A tyrosine on a helix of the target, a Crp/Fnr family transcriptional regulator from Listeria, offered an aromatic surface in a site otherwise rich in charged side chains. The binder was a helical miniprotein of 68 residues. Every structure and outcome described here reflects a computed view of the interface, and none was measured in the laboratory.

Target sequence: MYHDWPEMTFSEKQEIEFHCTNHFFIIRKGIIAMESKAGTVIDYLTVGDLIVTNLLDANIIFYAKTEVRLEKRELRETSLGNSTNVYNRLMLERLDEYKSAAPARVGLCLKRLATKFGTPTEKGTQIIPAFTQYDLANYCNLKREYVSLLLRNLVDAGVIRVRPKPWLVLNMDKLDDYILKNGF

Starting binder: EDIEIIRKMSREEFRRYLRRLAREAGDDFEKAVRQIRRDFRFSSPDDDDRYDEYEEVIREVEREFRRR

Predicted structure:
């Protein structure tokens, strides 16, 4: 049996409000930032990720980091259990990362971005879209000034290039070594 | 809210602007502030000192708003 599902489109920077409790949403294009009200990035969601707002705190903020297309689907009670486990695992992973020292935390967050959004090039792994230091600071839960200092250290070590944007991870093995040396 | 106009404001002008916004928007104030933060992030990622200064003012006015 075949269903046509309505497509929802959002422009870059647009806040996304989910008013339906009997539906879930599939990302078909783009990146959505999932944030606390205080502006801490919980995660960046992308193609294939599900948004089941019925299972999440109503105060979680979603906005389009890029142009986004969503597919809206009816939520059936039998599909809630798997989504609950995914969200619990995400929250535990983020909490465990916050135990790392700040240099390792910056490295871990850069690795997550490079792994999830990286495009191979001759010179390394290019992270698209063009994230800012403020995006990374909110993802790492660090002051932007401290992230700026830590990024300079990574640039000096030949791990990353931050100018011009978008950021380029020059050597993923060096990034891994940096993370291990400075924490996890 | 025009981000180019906000960028030209002094610290004190921005504080007054935010306090006026809190009075006029009422319950929508926090949403309006999220939009201002987002506008800064998307339009000026390299403007370290100006954004940090504005963020300090935003946090100050948010604390005032939540006490009400």
């Amino acid at each position: 049996m075949y269903h046509d599902w309505p497509e929802m489109t959002f422009s870059e920077k647009q806040e996304i409000e989910f008013h339906c409790t009997n539906h879930f949403f599939i990302i078909r294009k783009g990146i959505i930032a999932m944030e606390s009200k205080a502006g801490t990035v919980i995660d960046y969601l992308t193609v294939g990720d599900l948004i089941v707002t019925n299972l999440l705190d109503a105060n979680i903020i979603f906005y389009a980091k890029t142009e986004v297309r969503l597919e809206k689907r009816e939520l059936r009670e039998t599909s809630l259990g798997n989504s609950t486990n995914v969200y619990n695992r995400l929250m535990l992973e983020r909490l465990d990362e916050y135990k790392s020292a700040a240099p390792a935390r910056v490295g871990l967050c850069l690795k997550r971005l490079a792994t999830k959004f990286g495009t191979p090039t001759e010179k390394g792994t290019q992270i698209i879209p063009a994230f800012t230091q403020y995006d990374l600071a909110n993802y790492c839960n660090l002051k932007r000034e401290y992230v700026s200092l830590l990024l300079r250290n990574l640039v000096d070590a030949g791990v990353i290039r931050v100018r011009p944007k978008p950021w380029l991870v020059l050597n993923m093995d060096k990034l891994d070594d940096y993370i291990l040396k400075n924490g996890f | 809210e025009d981000i180019e106009i906000i960028r030209k404001m002094s610290r004190e002008e921005f504080r007054r602007y935010l306090r006026r916004l809190a009075r006029e928007a009422g319950d929508d104030f926090e949403k309006a502030v999220r939009q201002i933060r987002r506008d800064f992030r998307f339009s000026s990622p390299d403007d370290d000192d100006r954004y940090d200064e504005y963020e300090e003012v935003i946090r100050e006015v948010e604390r005032e708003f939540r006490r009400r």

That tyrosine, Tyr134, initially met binder residues Arg41, Asp48 and Tyr51. The binder's third helix also lay against the target's Lys13, Glu15 and Tyr63. Each round altered the current lead, the best binder up to that point.

## Round 1: positions 48 and 51

Asp48→Met + Tyr51→Arg was predicted to reduce affinity. Asp48 had made a backbone hydrogen bond to target Tyr134, and Tyr51 had packed against it. The variant could not be placed reliably, leaving its contacts unknown.

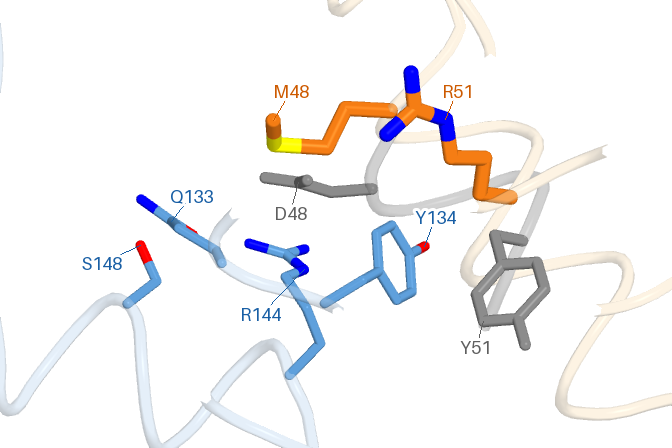
Asp48→Met + Tyr51→Arg near target Tyr134 and Arg144, with old side chains gray, new ones orange and target residues blue. Here and below, any dashes link polar atoms that lie close in one sampled model; some don't hold up in repeat predictions, and the text doesn't count them.

## Round 2: positions 39 and 42

Asp39→Ala + Phe42→Met made for a worse predicted binder, with no dependable pose. Alanine could not keep the salt bridge to target Lys13, and methionine replaced a ring that had rested against target Glu12, Lys13, Tyr63 and Lys65.

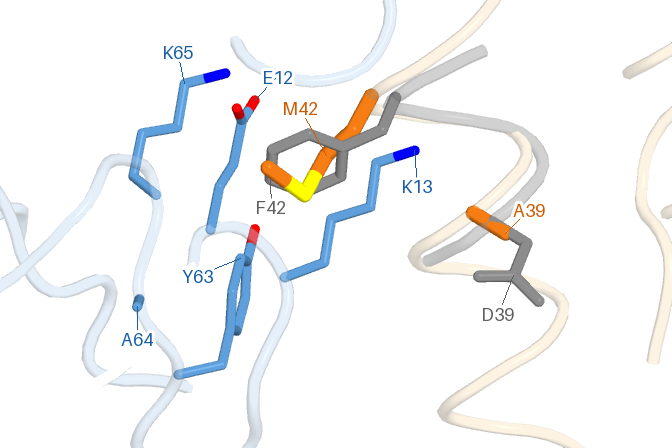
Asp39→Ala + Phe42→Met beside target Lys13, Tyr63 and Lys65.

## Round 3: positions 38 and 51

Under Arg38→Gln + Tyr51→Leu, modelled binding was impaired and the binder's placement uncertain. The loss of either the charge paired with target Glu15 or the ring against target Tyr134 may have contributed.

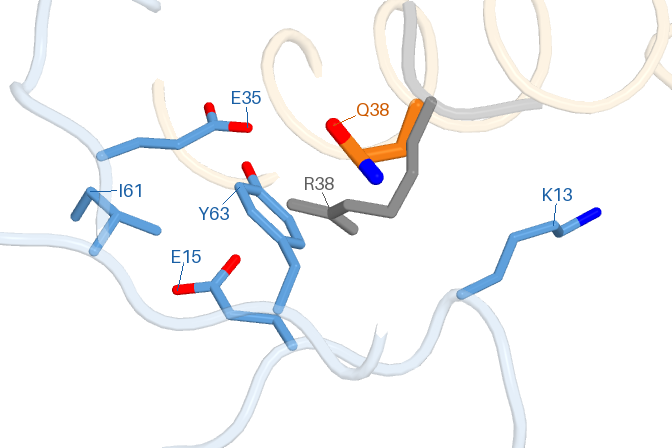
Arg38→Gln among target Lys13, Glu15 and Tyr63.

## Round 4: positions 31 and 42

Given Lys31→Glu + Phe42→Met, binding was expected to diminish. Lys31 had formed a salt bridge with target Glu17, which a glutamate might repel. The Phe42 ring was also gone, however, and no trustworthy structure emerged.

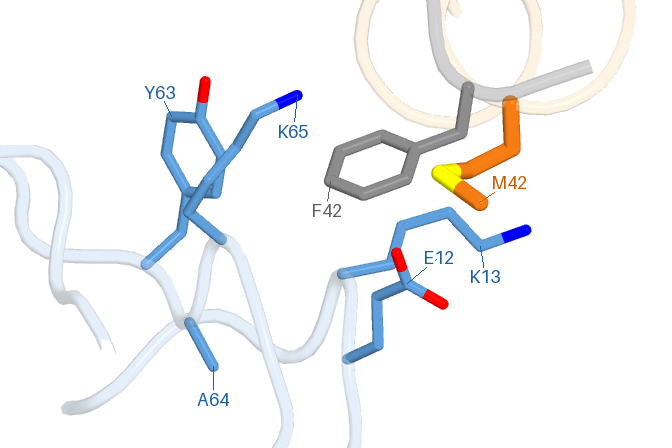
Phe42→Met, laid onto the earlier design's pose, near target Tyr63 and Lys65.

## Round 5: positions 31 and 51

The binding prediction for Lys31→Asp + Tyr51→Phe was a loss. Phenylalanine retained a ring for target Tyr134, making the charge reversal near target Glu17 the likelier cause, although the geometry remained unresolved.

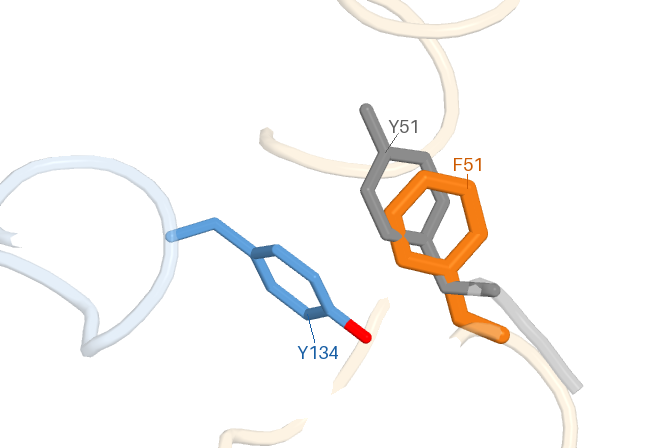
Tyr51→Phe beside target Tyr134.

## Round 6: positions 38 and 48

Arg38→Leu + Asp48→Ile lowered predicted affinity. Aliphatic side chains replaced the charged residues that had contacted target Glu15 and Tyr134, respectively, and the complex was too uncertain to reveal any new packing.

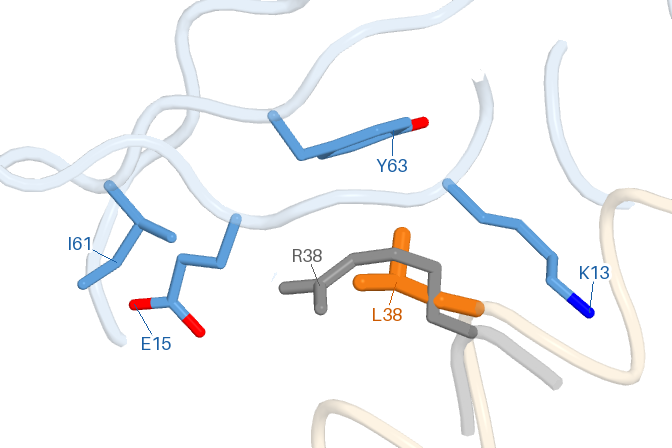
Arg38→Leu near target Lys13, Glu15 and Tyr63.

## Round 7: positions 31 and 52

Lys31→Asn + Asp52→Ala gave a weaker computed binder without a settled orientation. Neutral residues could not preserve the respective salt bridges to target Glu17 and Arg144, which plausibly explained the decline.

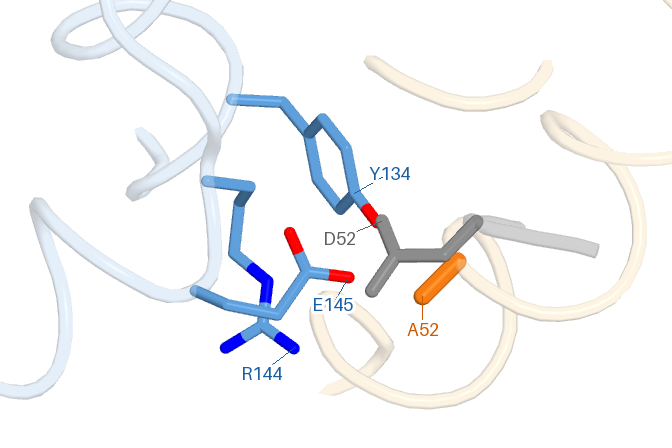
Asp52→Ala with target Tyr134, Arg144 and Glu145.

## Round 8: positions 34 and 39

Under Arg34→Ile + Asp39→Tyr, predicted binding was severely impaired. The salt bridges to target Glu15 and Lys13 were forfeited, and no credible arrangement was found. The starting design was still the current lead.

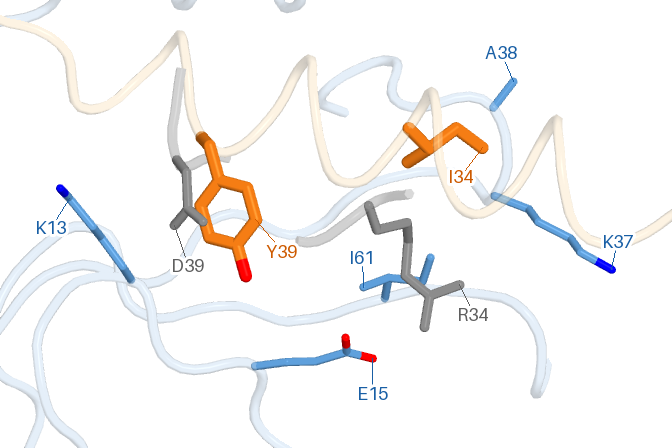
Arg34→Ile + Asp39→Tyr near target Lys13, Glu15 and Ile61.

## Round 9: positions 38 and 45

Given Arg38→Ile + Pro45→Asp, binding was expected to improve, and the variant became the current lead. Ile38 gave up the salt bridge to target Glu15 but still packed against Lys13 and Tyr63. Asp45 made a backbone hydrogen bond to target Tyr134, which proline had only grazed.

Elsewhere, binder Arg41 gained contacts with target Gly39, Thr132 and Asn138, while binder Asp39 and Asp52 lost their salt bridges. Since leucine at position 38 had featured in a loss, hydrophobicity there seemed an incomplete explanation.

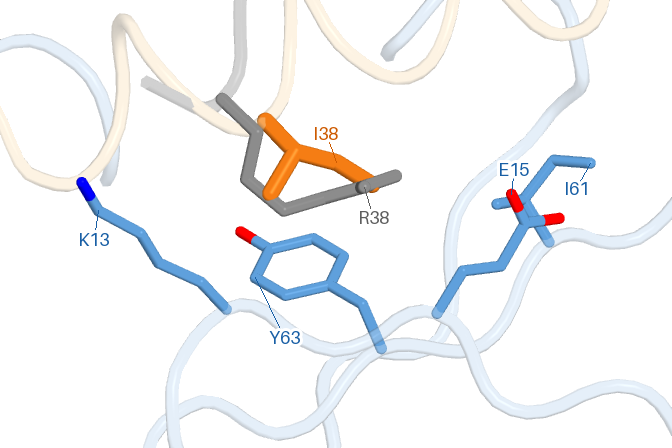
Arg38→Ile among target Lys13, Glu15 and Tyr63.

## Round 10: positions 37 and 38

The binding prediction for Arg37→His + Ile38→Trp was a large loss, with no reliable complex. Arg37 had hardly engaged the target, so suspicion fell on tryptophan, perhaps too bulky for the space beside target Lys13 and Tyr63.

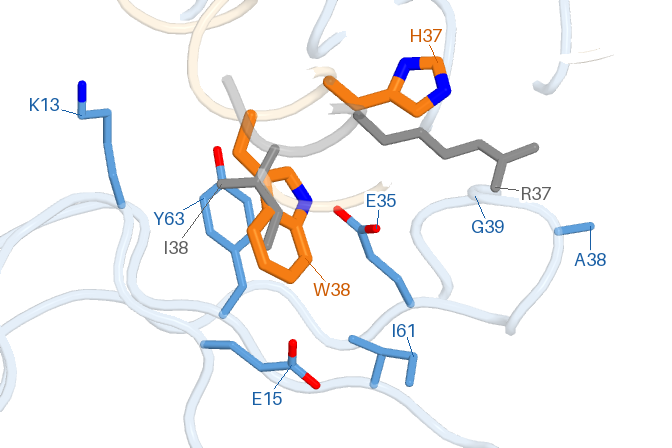
Arg37→His + Ile38→Trp near target Lys13, Gly39 and Tyr63.

## Round 11: positions 48 and 55

Asp48→Leu + Glu55→Phe enhanced predicted affinity, and both substitutions were carried forward. Leu48 kept the backbone hydrogen bond to target Tyr134 and packed against Tyr134 and Arg144. Phe55 also reached that tyrosine, whereas glutamate had only brushed target Ala38. Binder Asp45 traded its bond to Tyr134 for a salt bridge with target Lys165.

Covering the tyrosine with nonpolar groups probably helped. Methionine and isoleucine at position 48 had appeared in losing pairs, however, so shape or context may have mattered.

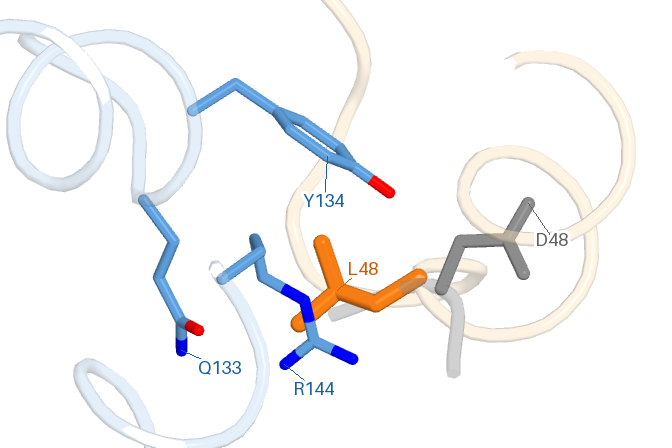
Asp48→Leu with target Gln133, Tyr134 and Arg144.

## Round 12: positions 25 and 43

Ala25→Lys + Ser43→Tyr made for a better predicted binder, which became the current lead. Serine had scarcely reached target Thr132, whereas Tyr43 hydrogen-bonded to target Lys13. Position 25 had no stable target contact before or after, though an indirect contribution remained possible. Binder Ser44 now packed against target Tyr134, while Leu48 and Tyr51 ceased to do so.

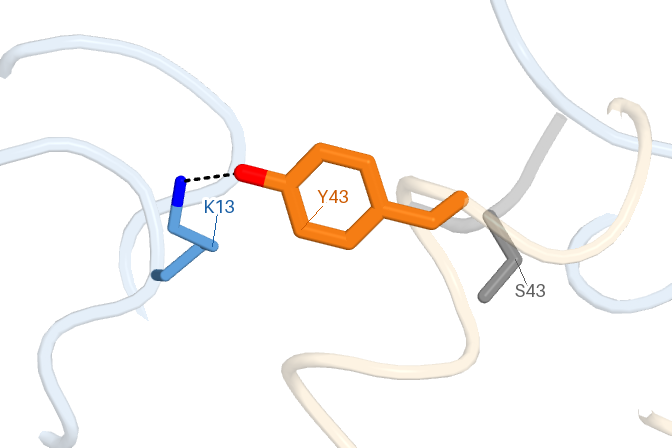
Ser43→Tyr beside target Lys13.

## Round 13: positions 38 and 51

Under Ile38→Tyr + Tyr51→Ile, modelled binding was greatly impaired. Tyr38 still met target Lys13 and Tyr63, and Ile51 gained packing against target Tyr134. Yet binder Phe42 lost contact with Tyr63 and binder Tyr43 lost its hydrogen bond, suggesting that the larger residue at 38 disturbed its neighbours.

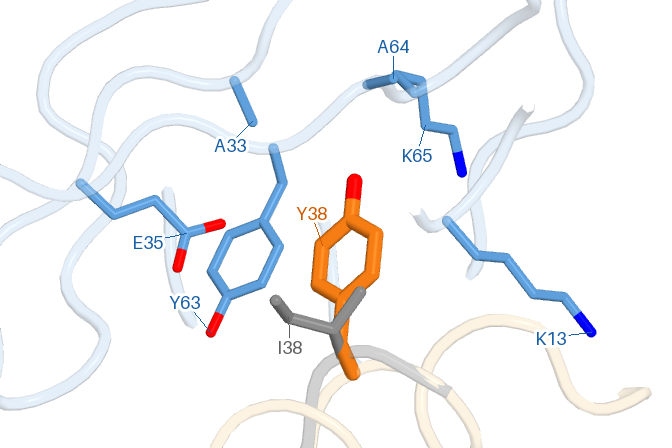
Ile38→Tyr among target Lys13, Glu35 and Tyr63.

## Round 14: positions 42 and 44

Given Phe42→His + Ser44→Leu, binding was expected to fall sharply. Histidine kept much of the packing and hydrogen-bonded to the backbone of target Lys65, but its more polar ring may have suited this patch less well. Leu44 lost serine's contact with target Tyr134, and binder Tyr43 again released target Lys13.

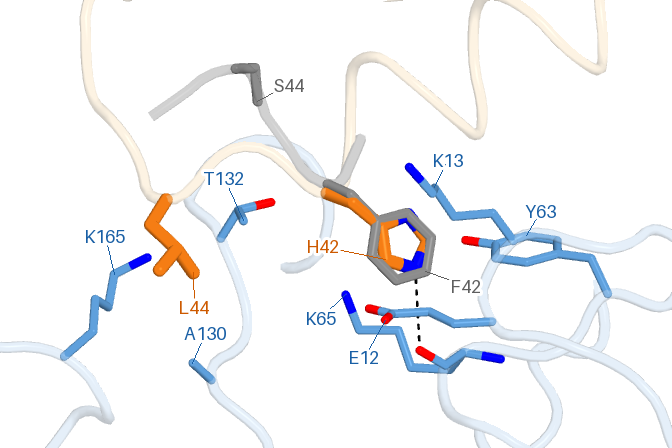
Phe42→His + Ser44→Leu near target Tyr63, Lys65 and Thr132.

## Round 15: positions 34 and 55

The binding prediction for Arg34→Ile + Phe55→Trp was a large loss. Ile34 stayed against target Ile61 but lacked the salt bridge to Glu15. Trp55 still met target Tyr134, although binder Arg41 and Ser44 no longer packed there. The similar decline in round 8 pointed to Arg34 without isolating it.

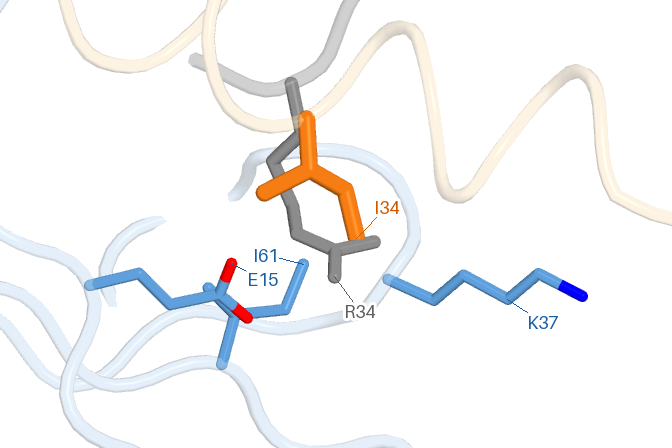
Arg34→Ile with target Glu15, Lys37 and Ile61.

## Round 16: positions 43 and 65

Tyr43→Lys + Phe65→Tyr reduced predicted affinity. Lys43 lost the hydrogen bond to target Lys13, whose like charge might have repelled it. Binder position 65 made no lasting target contact in either form.

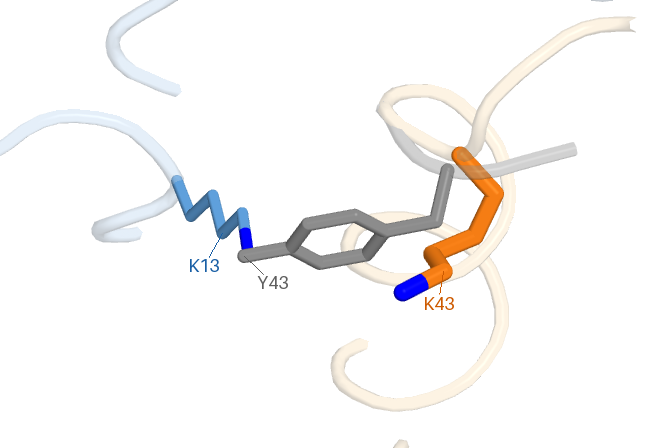
Tyr43→Lys beside target Lys13.

## What the target favored

The best design came from round 12 and was predicted to bind far better than the start. It carried Ala25→Lys + Arg38→Ile + Ser43→Tyr + Pro45→Asp + Asp48→Leu + Glu55→Phe.

Final binder: EDIEIIRKMSREEFRRYLRRLAREKGDDFEKAVRQIRIDFRFYSDDDLDRYDEYFEVIREVEREFRRR

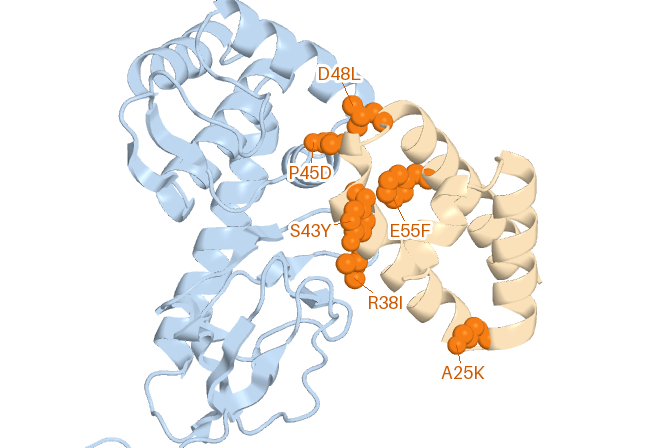
The final complex, with the target pale blue, the binder pale orange and side chains that differ from the start as orange spheres.

Because substitutions came in pairs, preferences at single positions remained inferences. On the binder's third helix, the predictions favored positive charges at 31 and 34, facing target Glu15 and Glu17, and isoleucine at 38 with phenylalanine at 42, against target Lys13 and Tyr63. They also favored a hydrogen-bonding tyrosine at 43 and an aspartate at 45 to pair with target Lys165. Binder Arg41, never varied, linked target Glu35 to the region around Tyr134.

Around that tyrosine, the favored binder had a small serine at 44, a nonpolar leucine at 48, a phenylalanine at 55 and an aspartate at 52 paired with target Arg144. The predictions disfavored variants that put a bulky aromatic at 38, replaced Phe42 or Tyr43, or removed the positive charge at 31 or 34.